# Mutating a nanobody against an archaeal PIN domain

The target, a PIN domain-containing protein from Archaea: MIEFVLDSYAIIEFLKGNKKFEKYFDEGKSVTTKLQMAEVYFNVLRDFGELMAEYDYDSLIGFEHPLSDETIKGAMRKRLELKQKGKDISYADAIGYQLSLDLKAKFITGDNEFRDLENVIFIK

The starting binder, a nanobody of 125 residues: QVQLVESGGGSVQAGGSLRLSCAASGRTDDLSAMAWFRQAPGKERENVAVIRVEGGMTYYAESVKGRFTISRDNAKNTVYLQMNSLKPEDTAVYYCAASSPSYFRPGNTQRFNYWGQGTQVTVSS

Folding the sequences together gives this model.
């Protein structure tokens, strides 16, 4: 049963060695999306070079969850709704958050924009 | 529970070649990756090459691509680093490292929880 959806911040902090995130990294319980994986690849490439970007991306393949059209469309409706309330969240975060709602899993994030939203575990 | 023993280090003239070996022993059936790192005097330890145990995918630092090759004998849990076209900048202590299934441990070097003692490689101009 999927318990957690990981945003890219959570993944990057875990890869950097932040032990606060260790319990949320379990292939049987935790997922992310290709959009978070793309953000992780970019960040690791920029900060640590191609060897580590390739290695870290390949380590995340087992966490990837496919995206349905319904999740994507729901994420964009949710993003618009939150923008009208003054919150500015990325496409990737909106999709990850909506996936967490669809799976009845918690969204693991360090982004303050999500701190007061339902279904979120905020970690910084 | 895993011991790593490097061999094959030494001195060589620039342009030469060396082949490093690293034998893993102990509880090796859970290893997920093996790697070579190096540390030159006064510098940080850096990742040189990584090989995944399953599938055999390889990864290289930009500074060694095309010159170094990592390989593994799956039956013996032994990893090799073939180093060709050596440069004085390759002078360093080379370390073998390995990761268990919990390779999501902290940090780039800390993702590898087993380490050898190191072997010196010296490349003279």
């Amino acid at each position: 049963m999927i318990e957690f959806v990981l945003d890219s911040y959570a993944i990057i902090e875990f890869l950097k060695g932040n032990k606060k995130f260790e319990k949320y990294f379990d292939e049987g319980k935790s997922v992310t999306t290709k959009l978070q994986m793309a953000e992780v690849y970019f960040n690791v490439l920029r900060d640590f070079g191609e060897l580590m970007a390739e290695y870290d991306y390949d380590s995340l393949i087992g966490f990837e969850h496919p995206l349905s059209d319904e999740t994507i469309k729901g994420a964009m409706r949710k993003r618009l709704e939150l923008k009208q309330k003054g919150k500015d969240i990325s496409y990737a975060d909106a999709i990850g958050y909506q996936l967490s709602l669809d799976l009845k899993a918690k969204f693991i994030t360090g982004d303050n924009e999500f701190r007061d939203l339902e279904n979120v575990i905020f970690i910084k | 529970q895993v011991q790593l023993v490097e061999s094959g280090g030494g001195s060589v003239q620039a342009g030469g070649s060396l082949r490093l070996s690293c034998a893993a022993s102990g509880r090796t059936d859970d290893l997920s990756a093996m790697a070579w790192f190096r540390q030159a005097p006064g510098k940080e330890r850096e990742n040189v090459a990584v090989i995944r145990v399953e599938g055999g995918m390889t990864y290289y630092a930009e500074s060694v691509k095309g010159r170094f090759t990592i390989s593994r004998d799956n039956a013996k849990n032994t990893v090799y680093l073939q180093m060709n076209s050596l440069k004085p900048e390759d002078t360093a202590v080379y370390y073998c490292a390995a990761s268990s299934p919990s390779y999501f441990r902290p940090g780039n070097t800390q993702r590898f929880n087993y380490w050898g003692q190191g072997t010196q490689v010296t490349v003279s101009s």

The site is mostly helical. One stretch of the target presents the hydrophobic side chains of F48, L51, M52 and Y55 among the acidic E50, E54, D56 and D58. A second runs from F14 through L15 and K16 into a loop at G17. At the start, the nanobody's CDR2 and nearby framework sit around target L51 and Y55, while CDR3 reaches toward L15, M52 and D56.

Residues are numbered sequentially along each chain, without an antibody numbering scheme, and every mutation is in the binder. All structures and outcomes here are computed rather than measured, with each effect coming from a comparison of predicted interfaces. Each trial builds on the best design so far, called the working design.

1. Q: What happens when CDR3 takes S102K and N108G together?

A: The pair is computed to be favorable, and it becomes the working design. Position 102 has no steady contact with the target as either serine or lysine. Binder N108 rests on target M52, whereas the glycine only grazes target F48. These contacts don't explain the gain, and neither mutation can be credited alone.

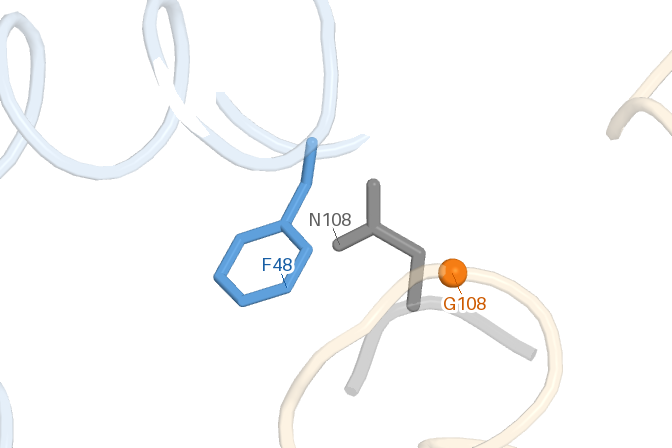
N108G near target F48, with the old binder laid onto the new pose, the old side chain in gray, the new one in orange and target residues in blue. Only one of the repeated predictions is pictured each time, with dashes for its possible hydrogen bonds; the discussion ignores those that don't recur across predictions.

2. Q: How do two tyrosines fare, R52Y in CDR2 and G108Y in CDR3?

A: This variant is far less likely to bind, by the model. In the working design, binder R52 lies against target Y55 and hydrogen bonds to both that residue's backbone and target S59, while G108 just brushes target F48. The variant has no reliable pose, so its contacts can't be read. Losing the arginine's bonds could be the cause, as could crowding at 108.

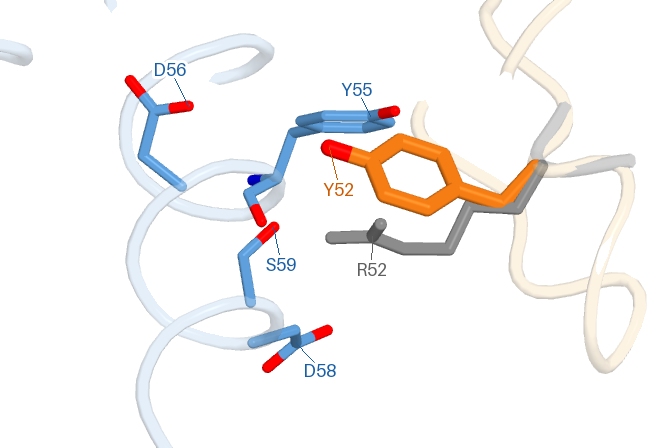
R52Y with target Y55, D56, D58 and S59, the variant laid onto the earlier design's pose.

3. Q: What does M57K do in CDR2?

A: The mutation is computed to be favorable and is carried forward. The methionine makes only glancing contact with target D58, but the lysine forms a salt bridge with it. Both side chains are long and flexible, so the gain probably comes from placing a positive charge beside this acidic part of the helix.

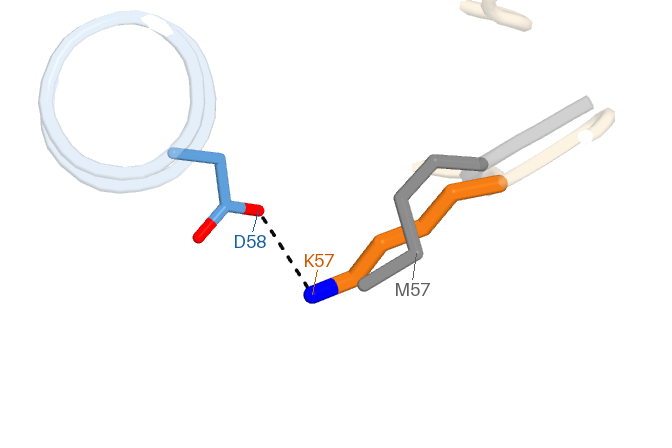
M57K beside target D58.

4. Q: What if CDR2 gets two small polar residues, R52S and Y59N?

A: The result is computed to be strongly unfavorable, and the working design stands. Binder R52 holds target Y55 and S59. Binder Y59 spreads across target L51, E54, Y55 and D58, and hydrogen bonds to D58. With both replaced, the model cannot place the nanobody with confidence. Serine and asparagine are probably too short to cover the same surface, though this trial can't divide the loss between them.

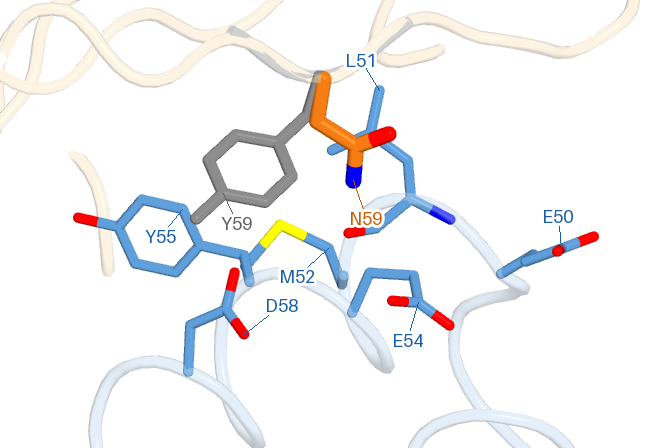
Y59N with target L51, E54, Y55, D58 and their neighbors, the variant laid onto the earlier design's pose.

5. Q: How does G107Y affect CDR3?

A: Its computed effect is about neutral, so it isn't kept. The glycine sits at the edge of contact with target L15 and K16. The tyrosine packs against target L15, V44 and F48, and its backbone hydrogen bonds to the backbone of L15. A ring is a natural partner for this hydrophobic patch, and the contacts don't show why it brings no gain.

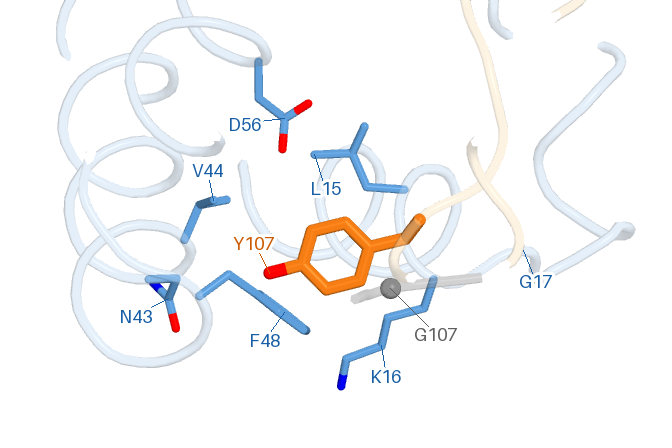
G107Y among target L15, V44, F48 and nearby residues.

6. Q: What comes of Y59S on its own?

A: By the model, the nanobody becomes far less likely to bind. The tyrosine covers target L51, E54, Y55 and D58, and the serine variant finds no dependable pose. Serine keeps a hydroxyl but lacks the ring, which presumably supplies both the packing and the reach needed to hydrogen bond with target D58. The tyrosine stays.

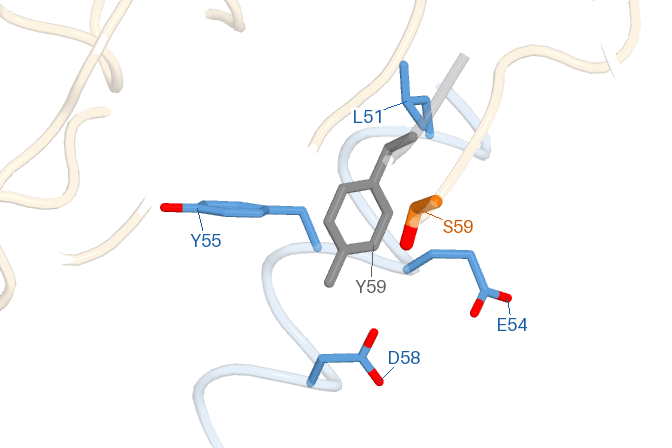
Y59S with target L51, E54, Y55 and D58.

7. Q: And P106Y, in CDR3?

A: The predicted chance of binding is essentially unchanged, and so is the working design. The proline skims target L15 and G17. The tyrosine lies against target L15, K16, D47 and F48, hydrogen bonds to target D47 and the backbone of target N43, and makes a backbone-to-backbone bond with L15. Elsewhere, binder K57 adds packing on target D58, while binder R111 leaves L15. A longer set of contacts need not mean a better predicted interface.

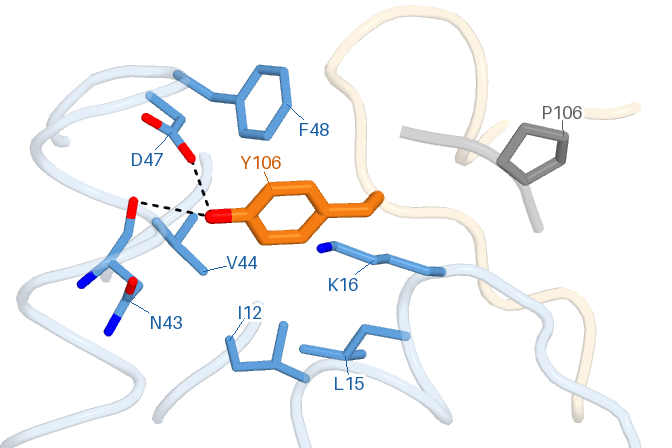
P106Y with target L15, K16, N43, D47 and F48, the old binder laid onto the new pose.

8. Q: What about glutamine in CDR2, with Y59Q?

A: This is computed to be highly unfavorable and is dropped. Once more, the tyrosine's contacts with target L51, E54, Y55 and D58 give way to an uncertain pose. Glutamine is longer than serine and can hydrogen bond, but it has no broad, flat face. Every replacement tried here removes the ring, which suggests that polarity alone can't hold this part of the helix.

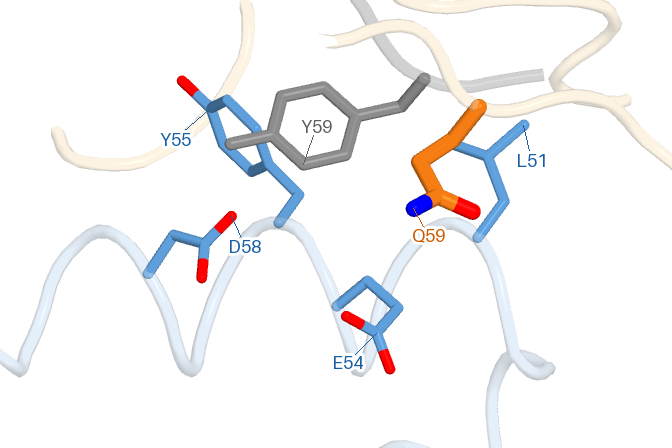
Y59Q with target L51, E54, Y55 and D58.

9. Q: How does R52S in CDR2 combine with R105K in CDR3?

A: The combination is less likely to bind, by the model, and neither mutation is kept. Binder S52 has no stable contact, so the arginine's hold on target Y55 and S59 is gone. At 105 the change is smaller: arginine lightly touches target F14 and L15, and lysine only L15. The loss at 52 is the likelier cause, although it isn't tested alone.

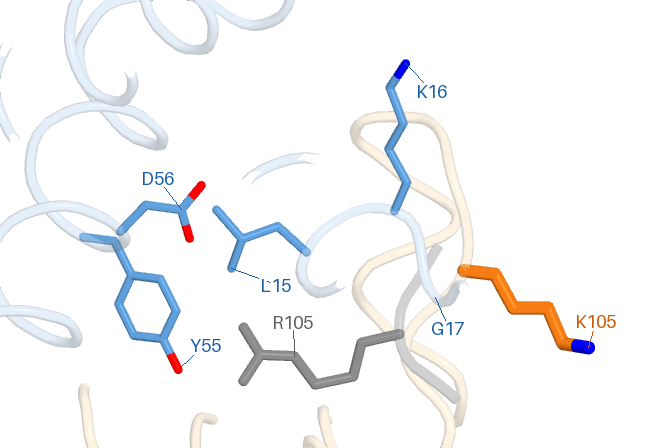
R105K with target L15, K16, G17, Y55 and D56.

10. Q: What does tryptophan do in CDR3, as G107W?

A: The model sees no real difference, and the glycine remains. Where glycine just grazes target L15 and K16, tryptophan packs against target I12, L15, K16, V44 and F48, and adds a backbone-to-backbone hydrogen bond with L15. Binder R111 loses its own contact with L15, which may offset some of this. The patch seems to accept a large ring without rewarding size alone.

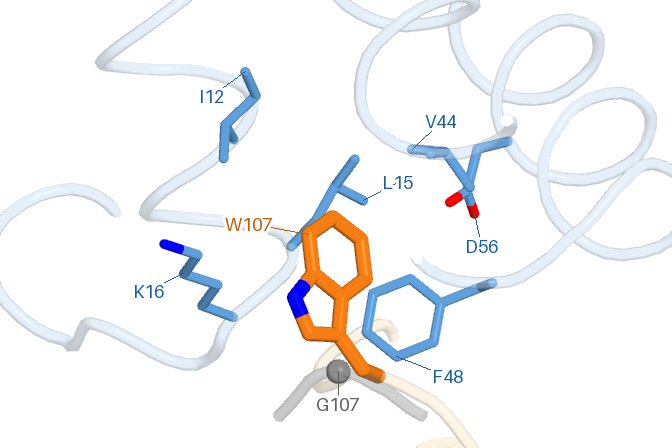
G107W among target I12, L15, K16, V44 and F48.

11. Q: What follows from A33R in CDR1 plus R111L in CDR3?

A: Together they are computed to be unfavorable, and both are set aside. Position 33 touches target Y55 as either alanine or arginine. Binder R111 rests on target L15 and M52 and forms a salt bridge with target D56, but leucine keeps none of this, and the pose shifts. The lost charge pair is a plausible cause, though the added bulk at 33 may also move the nanobody.

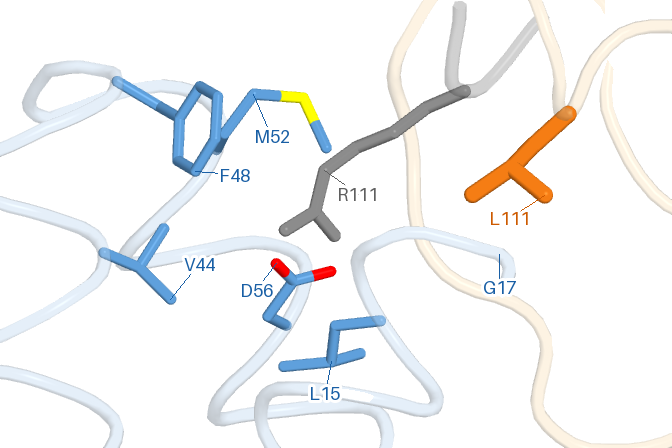
R111L with target L15, M52, D56 and surrounding residues.

12. Q: What happens with the adjacent CDR3 mutations P106G and G107Y?

A: This variant is more likely to bind, by the model, and becomes the working design. Both old residues make only light contact around target L15. Now the backbone of G106 hydrogen bonds to that of L15, while Y107 packs against target L15, K16, V44, F48, M52 and D56 and hydrogen bonds to D56. Binder R111 gives up L15. Since G107Y alone is neutral, P106G matters, either by itself or through the pairing. Glycine's flexibility may let the loop seat the ring differently.

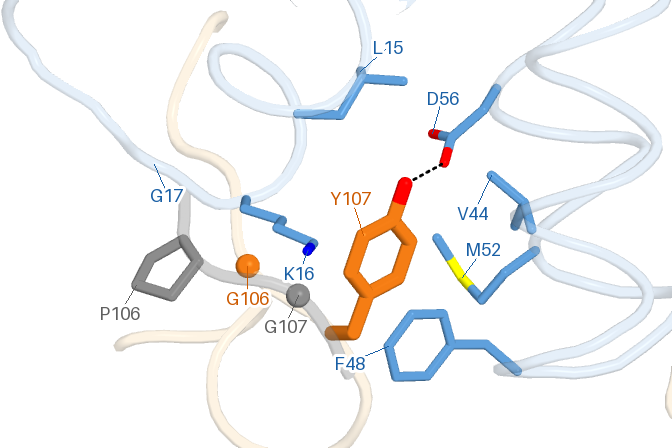
P106G and G107Y with target L15, K16, V44, F48, M52 and D56.

13. Q: How do K57Y in CDR2 and G106W in CDR3 turn out?

A: The computed effect is strongly unfavorable, so the working design is retained. Binder K57 packs against target D58 and pairs with its charge, and G106 bonds to the backbone of target L15. Neither new aromatic residue keeps a steady contact, although binder F104 picks up target F14. Two polar links disappear at once, and either could account for the drop.

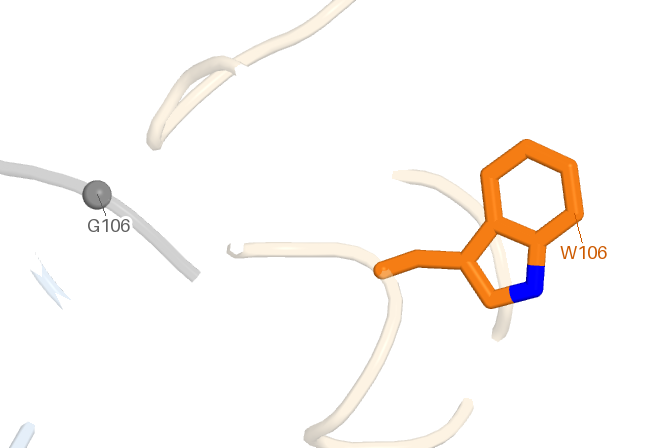
G106W, with the old binder laid onto the new pose and no target residue close enough to be drawn.

14. Q: What is the effect of F104L in CDR3?

A: It is computed to be favorable and joins the working design. Binder F104, which touches target F14 and L15 in the starting design, has no steady contact by this stage. The leucine packs against target Y55, and the neighboring binder Y103 gains contact with target S59. A smaller, branched hydrophobic side chain may fit against Y55 where a rigid ring does not.

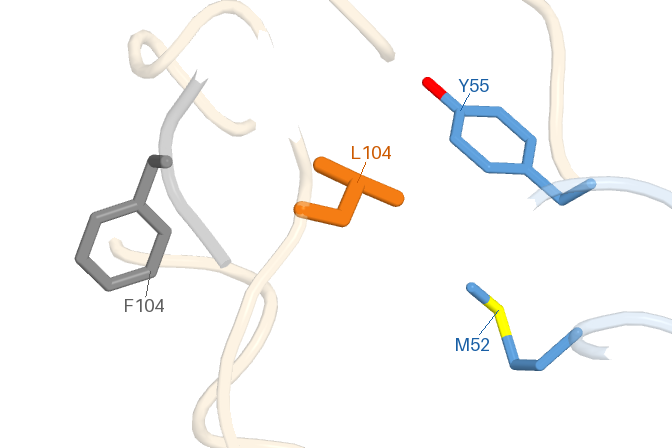
F104L with target M52 and Y55, the old binder laid onto the new pose.

15. Q: What does R111Y do in CDR3?

A: The nanobody is less likely to bind, by the model, and the arginine stays. R111 lies on target M52 and forms a salt bridge with target D56, whereas tyrosine makes no lasting contact. The pose shifts: binder Y107 gains target L15, but binder K57 loses its packing on target D58, and binder Y103 lets go of target E27 and S59. As with leucine here, removing the charge accompanies a shift, which suggests that the salt bridge helps position the whole binder.

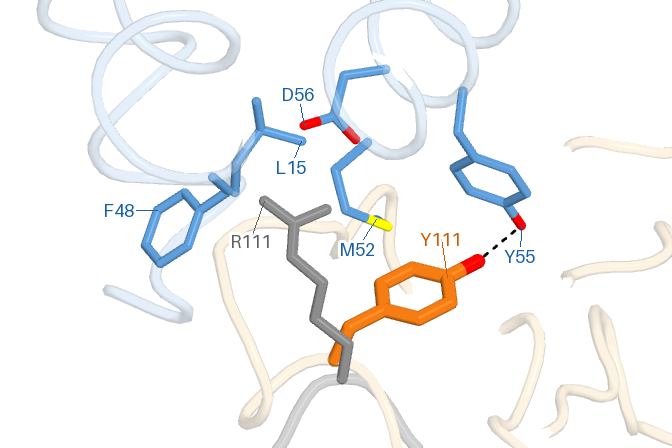
R111Y with target L15, F48, M52, Y55 and D56.

16. Q: What about G106S in CDR3?

A: The mutation is computed to be very unfavorable and is discarded. Glycine's backbone bond to target L15 is lost, and serine only brushes target L15, K16 and G17. Binder R105 leaves target F14 and comes near the like charge of target K19. Binder K57 and Y103 also lose packing on target D58 and S59, respectively. Proline and tyrosine are tolerated at 106 in earlier designs, so size alone isn't the explanation. This later arrangement of the loop may need a backbone shape that glycine adopts most easily.

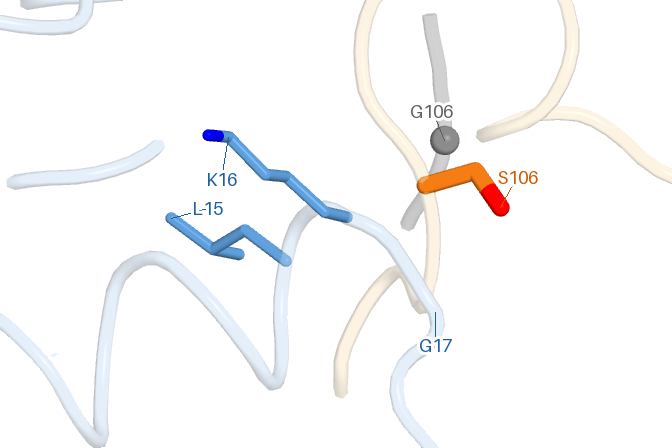
G106S beside target L15, K16 and G17.

17. Q: How does L104Y fare in CDR3?

A: By the model, it makes binding less likely, and the leucine is kept. L104 packs against target Y55, while the tyrosine only grazes target G17. Binder Y107 gains target L15 and V44, but binder Y103 loses target S59. Both aromatic residues seen at 104 in this version of the loop miss Y55, supporting the inference that leucine's shape suits the space better.

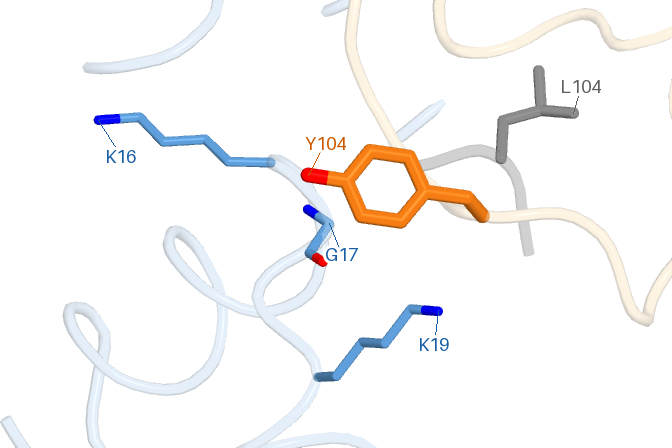
L104Y with target K16, G17 and K19, the old binder laid onto the new pose.

The best design overall comes from trial 14 and carries M57K, S102K, F104L, P106G, G107Y and N108G. It is far more likely to bind than the starting nanobody, by the model, and its interface is predicted with confidence.

Its sequence: QVQLVESGGGSVQAGGSLRLSCAASGRTDDLSAMAWFRQAPGKERENVAVIRVEGGKTYYAESVKGRFTISRDNAKNTVYLQMNSLKPEDTAVYYCAASSPKYLRGYGTQRFNYWGQGTQVTVSS

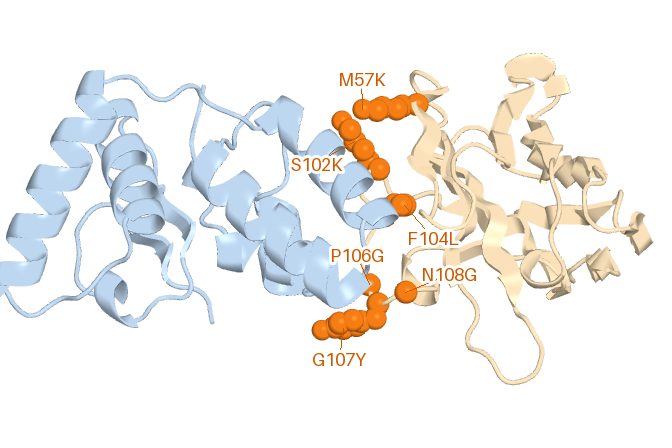
The final complex, with the target in pale blue, the binder in pale orange and the side chains that differ from the start as orange spheres.

So what does this target want from a binder? The predictions favor a close grip around target Y55, supplied by binder A33, V50, R52, Y59 and L104. The clearest need is the tyrosine at 59, whose ring covers the helix and whose hydroxyl can reach target D58. Arginine at 52 also appears important, though it is only ever changed alongside another residue. At 104, leucine is preferred to an aromatic ring.

Around that core, the predictions favor positive side chains facing the target's acids: binder K57 with target D58, and binder R111 with target D56. The final model also pairs binder K65 with target E50 and binder R105 with target E22. In CDR3, the favored arrangement has G106 bonding to the backbone of target L15 and Y107 resting on target K16 and F48, while Y103 lies against target F14, S59 and F63.

The changes to avoid, by these predictions, are polar substitutes that remove the ring at 59, uncharged residues at 111, and replacing G106 in the final loop. Simply adding a large ring at 106 or 107 brings more contacts without any computed gain.